Student: The target is cyanobacterial TolB: MVYSPDGRYLASGSGDKTIKIWEVATGKQLRTLTGHSNWVRSVVYSPDGRYLASGSGDKTIKIWEVATGKQLRTLTGHSNWVRSVAYSPDGRYLASGSGDKTIKIWEVATGKQLHTLTGHSNWVTSVAYSPDGRYLASGSDDNTSKIWRVGR

The starting minibinder is: DSPAIRLNFRIFEGLRPVLAEADRELPDKPIMLTVRPSGDTARVILEDLSTGETKTYDVRLPQ

Co-folded model of the target and the binder:
């Protein structure tokens, strides 16, 4: 589960292949986002709260418009489950960690895959940007964390 | 995702001196640090990915 940046909403990914958006103040489910064909393992809001990114066992990442529930993009390239997704602090990039042992960096506006970071010897289960966006941290089932230079 | 974010901030804080050194000494190089924690410390291997050269540090991780 993840809060929207303004704290008014929660988003959750599920083994039922959907993402649910909830209003915090009322506990009401507002939307169900459908489109993934396997478990949704990670969801994150963009820094401005306008978008969600989701990573799935269907090996894809999807970007959704929060206000409408519309699926905007599907990012393909990973060859195994996508376990974790993260926005850069400026919202321009996504990082994704996968069971294919790689991290991929994507340009959000275009959906282009920009980089593949290799080095982990097992599933990459978590990714996160440093607050200044210059570094990415990754955690893996290979029992290491790695830090990668990704920005200037 | 909150536990992963908190873990990653702890790692960034503990590695700040190593990253500062890498920024001074290898400013335009593609680098990777490998971190293997053990309690409140970690062994860190800094790799310049363009050359394969490495340097090893032992650091204390913040609480």
């Amino acid at each position: 589960m993840v809060y929207s940046p303004d704290g008014r909403y929660l988003a959750s990914g599920s083994g039922d292949k959907t993402i649910k958006i909830w209003e915090v103040a009322t506990g009401k489910q507002l939307r169900t986002l459908t489109g993934h064909s396997n478990w949704v393992r990670s969801v994150v809001y963009s820094p401005d709260g306008r978008y969600l990114a989701s990573g799935s066992g269907d090996k894809t990442i999807k970007i959704w418009e929060v206000a409408t529930g519309k699926q905007l993009r599907t990012l393909t390239g990973h060859s195994n489950w996508v376990r974790s997704v993260a926005y850069s602090p400026d919202g321009r990039y996504l990082a994704s960690g996968s069971g294919d042992k790689t991290i991929k960096i994507w340009e959000v506006a275009t959906g282009k895959q920009l980089h593949t970071l290799t080095g982990h010897s097992n599933w990459v289960t978590s990714v996160a940007y440093s607050p200044d966006g210059r570094y990415l941290a990754s955690g893996s089932d290979d029992n290491t964390s790695k830090i990668w230079r990704v920005g200037r | 995702d909150s536990p992963a974010i908190r873990l990653n901030f702890r790692i960034f804080e503990g590695l700040r001196p190593v990253l500062a050194e890498a920024d001074r000494e290898l400013p335009d190089k593609p680098i990777m640090l490998t971190v293997r924690p053990s309690g409140d410390t970690a062994r860190v291997i800094l790799e310049d990915l363009s050359t394969g050269e490495t340097k090893t540090y032992d650091v204390r991780l913040p609480q």

Tutor: All the structures and binding outcomes here are computed predictions, not assay results.

Student: How does A4→N in the binder's first helix fare, together with K29→W in a loop and M32→Y in its first strand?

Tutor: It ranks far worse than the start, which remains the parent sequence. In the parent, M32 rests against target K146 and W148, K29's backbone hydrogen-bonds to target R149, and A4 grazes target S126. The variant has no reliable placement, so no single change can be blamed.

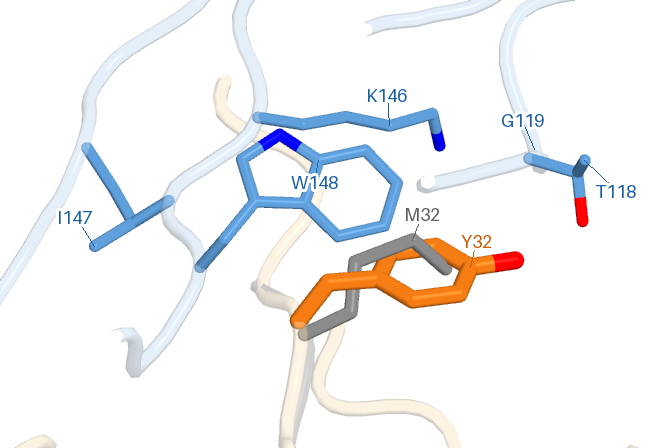
M32→Y near target K146, I147 and W148, with the old side chain gray, the new one orange and target residues blue. Only one of the repeated predictions is pictured each time, with dashes for its possible hydrogen bonds; the text follows the consensus of the predictions, so the two can differ.

Student: What about A22→Q in the helix?

Tutor: That ranks worse. The backbone hydrogen bond to target R149 survives, and glutamine adds no contact. Farther along the binder, N8 loses its packing against target A128, for no evident reason.

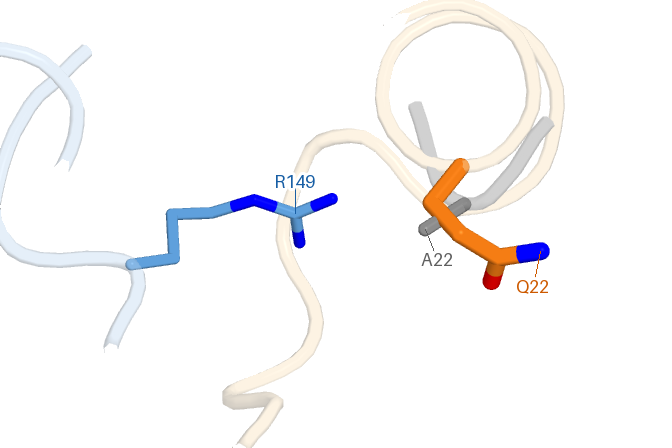
A22→Q beside target R149.

Student: And F9→H and F12→L in the helix, with R60→D in the third strand?

Tutor: This variant ranks better and becomes the parent sequence. H9 meets target A128, where F9 has no stable contact. L12 keeps target S130, A137 and I147 but gives up Y129 and Y135, while position 60 stays off the interface. Binder N8 gains a hydrogen bond to target S126, and binder L19 reaches I147. Smaller side chains may let the helix settle, though the changes aren't separated.

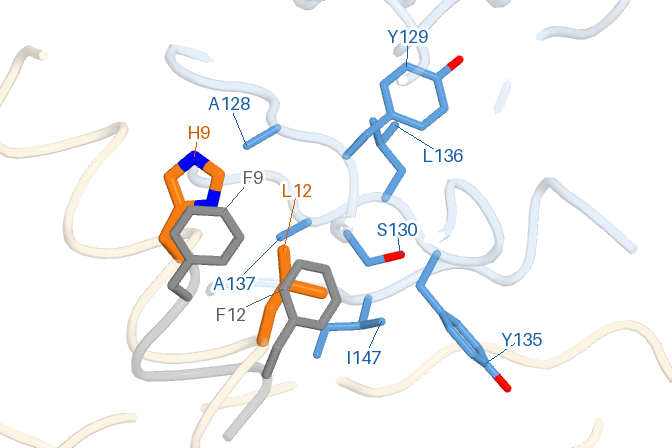
F12→L and F9→H among target A128, Y129, S130, Y135, A137 and I147.

Student: What does L33→I do in the first strand?

Tutor: It ranks far worse. The backbone still pairs with target I147, and isoleucine now presses on that residue, while binder L19 loses contact with it. Branching next to the backbone may crowd this spot.

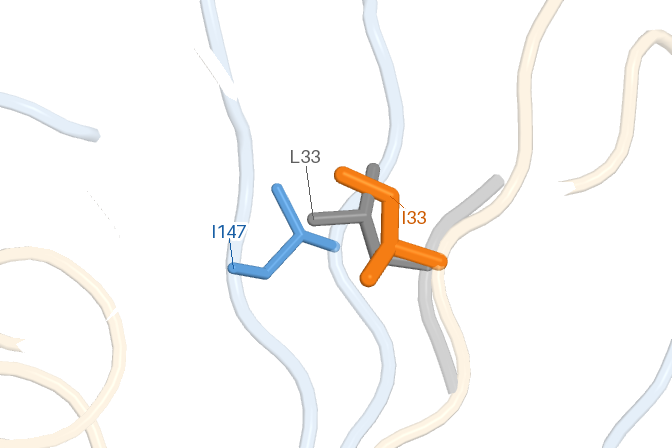
L33→I beside target I147.

Student: Suppose it's L33→W, with K29→Q?

Tutor: The pair ranks worse. Both positions keep their backbone hydrogen bonds, and W33 adds packing against target Y135 and I147, but binder I31 comes away from target R149. The large ring may gain its contacts at a neighbor's expense.

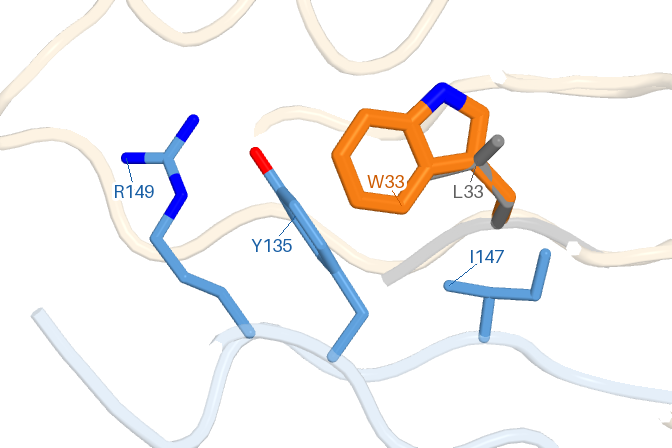
L33→W with target Y135, I147 and R149.

Student: How about I31→W and T34→V, on the same strand?

Tutor: They rank far worse. W31 touches target Y135 as well as R149, while V34 lacks threonine's hydroxyl and loses the hydrogen bond to target K146. The binder shifts, detaching its N8 and bringing its D1 near the similarly charged target D141. Either change could be responsible.

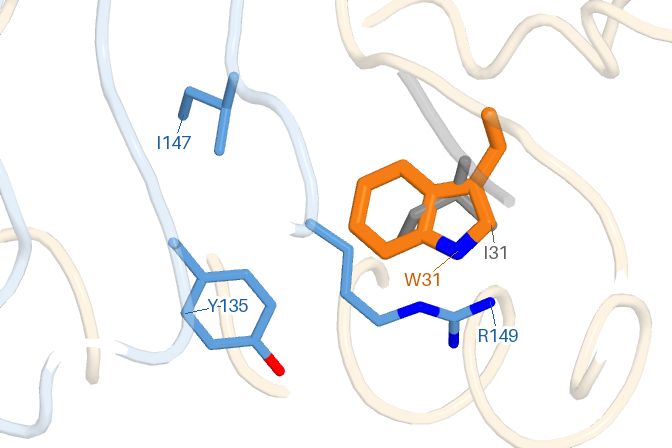
I31→W near target Y135, I147 and R149.

Student: What happens with D28→S in the loop, plus I31→Q and M32→G?

Tutor: Predicted binding is far weaker, and the binder's position becomes uncertain. In the parent, D28 only brushes target R149, but I31 lies against it and M32 covers target K146 and W148. Losing those hydrophobic side chains probably hurts, and glycine may loosen the strand.

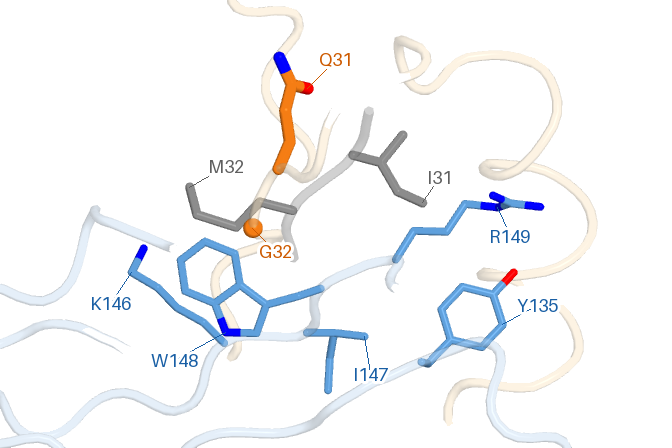
I31→Q and M32→G near target K146, W148 and R149.

Student: And K29→T alone?

Tutor: It ranks about the same, so the parent keeps lysine. Either residue bonds to target R149 through its backbone, which may be why the swap matters little.

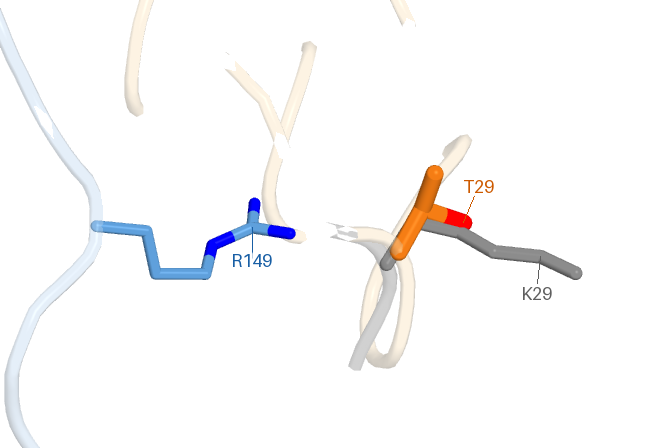
K29→T beside target R149.

Student: What comes of I11→V in the helix, L26→E in the loop and V35→M in the first strand?

Tutor: Together they rank far worse. The shorter V11 no longer reaches target I147, and the backbone bonds from binder positions 22 and 26 to target R149 disappear. M35 stays paired with target S145 and adds contact with I147, apparently too little to compensate.

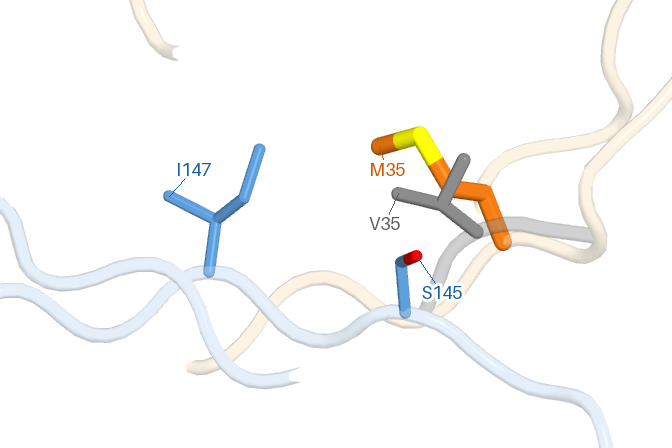
V35→M with target S145 and I147.

Student: How does D23→R in the helix do alongside K29→W?

Tutor: This variant is predicted to bind far more weakly, with no dependable arrangement on the target. The parent's D23 forms salt bridges with target R134 and R149 and hydrogen-bonds to target Y135. Arginine would plausibly turn that attraction into repulsion. However, both variants containing K29→W lack a reliable placement, so it may contribute.

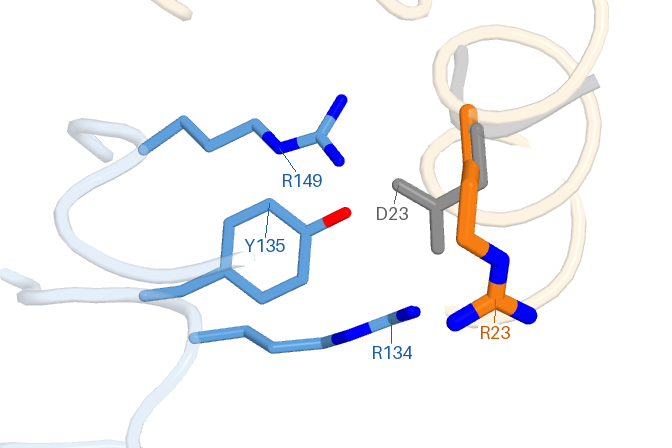
D23→R among target R134, Y135 and R149.

Student: What about H9→M with M32→G?

Tutor: That ranks far worse. M9 only skims target A128, where histidine sits snugly, and glycine has no side chain to lay against target K146 and W148. Binder N8 and L19 also lose packing, suggesting that both helix and strand suffer.

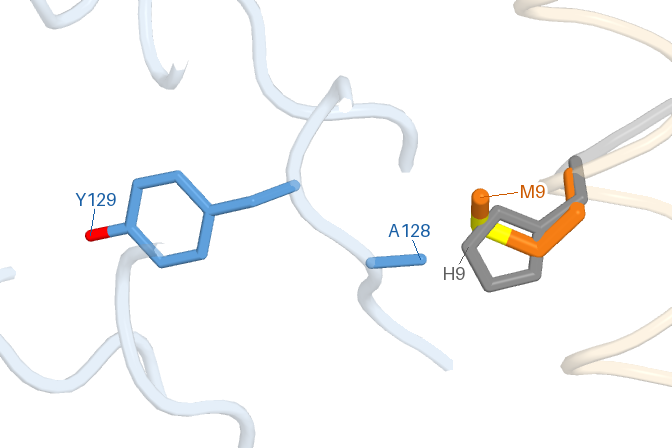
H9→M near target A128 and Y129.

Student: And A4→T?

Tutor: It ranks worse. Both residues make only glancing contact with target S126. Binder N8 loses its packing against target A128, but the contacts don't show why.

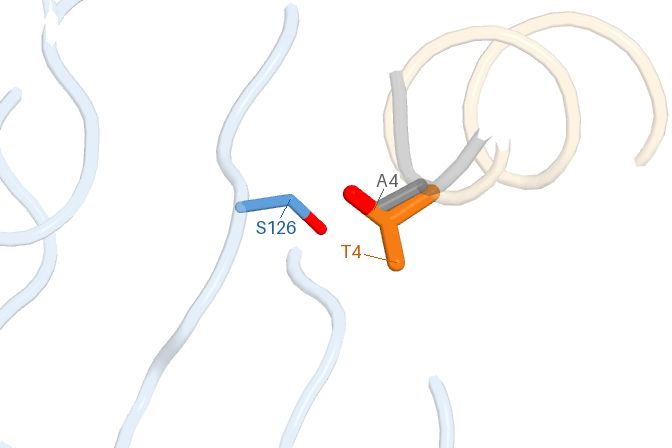
A4→T beside target S126.

Student: What does L33→A do?

Tutor: It ranks better and is carried into the parent sequence. Alanine keeps the backbone pairing with target I147, binder I31 gains a backbone pairing with target R149, and binder D23 settles against target Y135. Given the isoleucine and tryptophan variants, a small side chain here seems to let its neighbors approach the target.

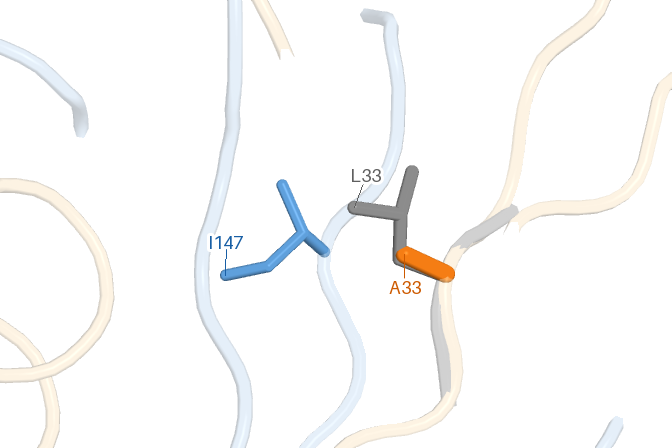
L33→A beside target I147.

Student: From there, how do I11→T, M32→Y and A33→Q fare?

Tutor: They rank far worse, and no trustworthy complex emerges. Threonine puts a polar group where I11 meets the hydrophobic target I147, tyrosine replaces flexible methionine against target K146 and W148, and glutamine restores bulk at 33. Any of these could matter.

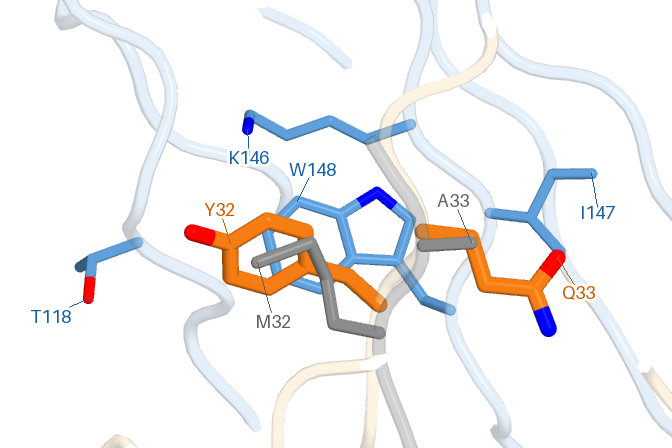
M32→Y and A33→Q near target K146, I147 and W148.

Student: What about L19→F in the helix, with V35→I and R36→L in the first strand?

Tutor: Much weaker binding is predicted. F19 retains target Y135 and I147. I35 keeps its backbone bond but trades packing on target S145 for I147, and L36 loses arginine's contact with target T144. The binder moves and its N8 loses hold, perhaps because of the extra bulk at 19 or 35.

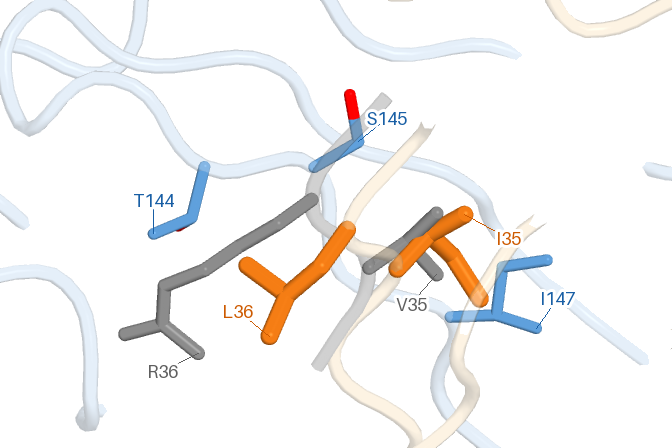
V35→I and R36→L with target T144, S145 and I147.

Student: And N8→L with L15→A, both in the helix?

Tutor: Predicted binding is tighter, making this the new parent sequence. L8 gives up asparagine's hydrogen bond to target S126 but nestles against S126, V127 and S138 as well as A128 and A137. A15 largely withdraws from target I147, which binder V35 now touches. Leucine's broader nonpolar contact is a plausible cause, although neither change appears alone.

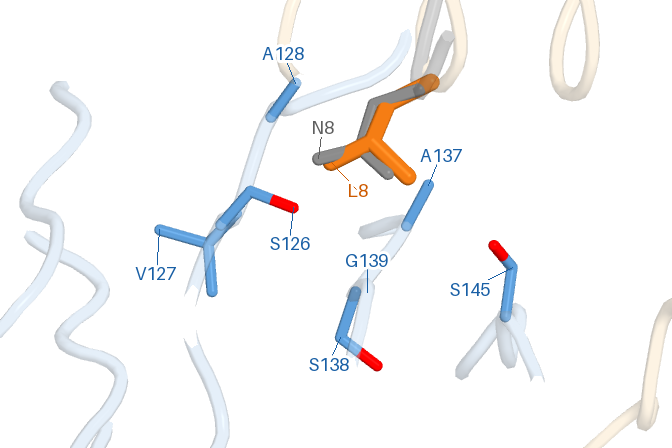
N8→L among target S126, V127, A128, A137 and S138.

Student: How does L19→V compare?

Tutor: It ranks worse, so leucine stays. Both touch target Y135 and I147, leaving the result unexplained by contacts. Valine is shorter and less suited to helices, which may matter.

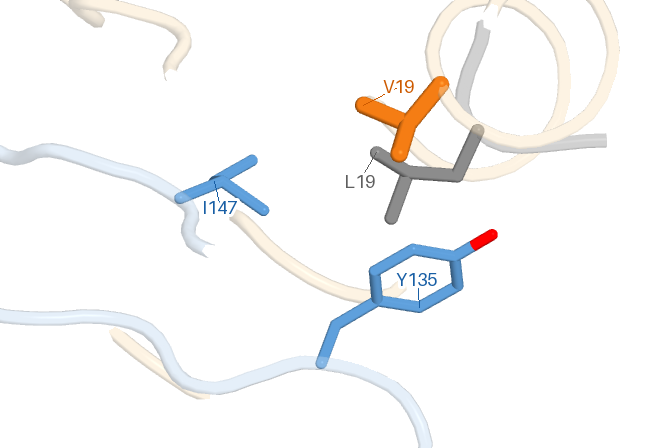
L19→V with target Y135 and I147.

Student: Which design ranks best overall?

Tutor: The one carrying N8→L, F9→H, F12→L, L15→A, L33→A and R60→D. It ranks far better than the start and has a confidently predicted interface. Its sequence is: DSPAIRLLHRILEGARPVLAEADRELPDKPIMATVRPSGDTARVILEDLSTGETKTYDVDLPQ

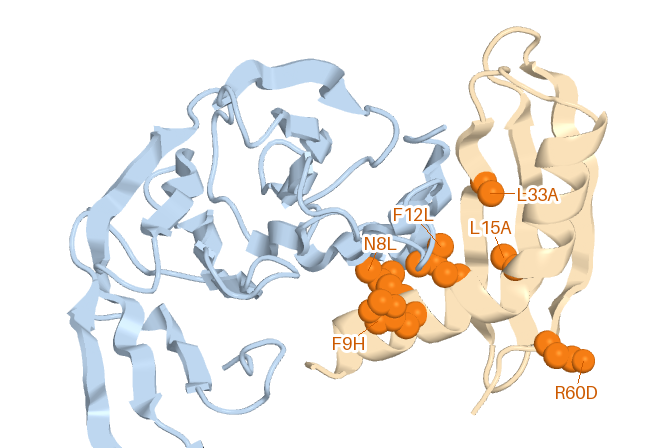
The final complex, with the target pale blue, the binder pale orange and side chains that differ from the start as orange spheres.

Student: So what does this target want from a binder?

Tutor: The predictions favor a helix with medium-sized hydrophobic side chains: L8 against target S126 to A128, and I11, L12 and L19 around target I147. They also favor an acidic D23 facing target R134 and R149, with backbone bonds to R149 from binder positions 22, 26 and 29.

Alongside, binder positions 31, 33 and 35 pair backbone to backbone with target R149, I147 and S145. That strand does best with a small alanine at 33, moderate hydrophobic residues at 31 and 35, methionine at 32 over target K146 and W148, and threonine at 34 bonding to K146.

The predictions argue against isoleucine at 33, valine at 19, threonine at 4 and glutamine at 22. Combined changes also cast doubt on positive charge at 23, glycine or tyrosine at 32, and tryptophan at 29, 31 or 33.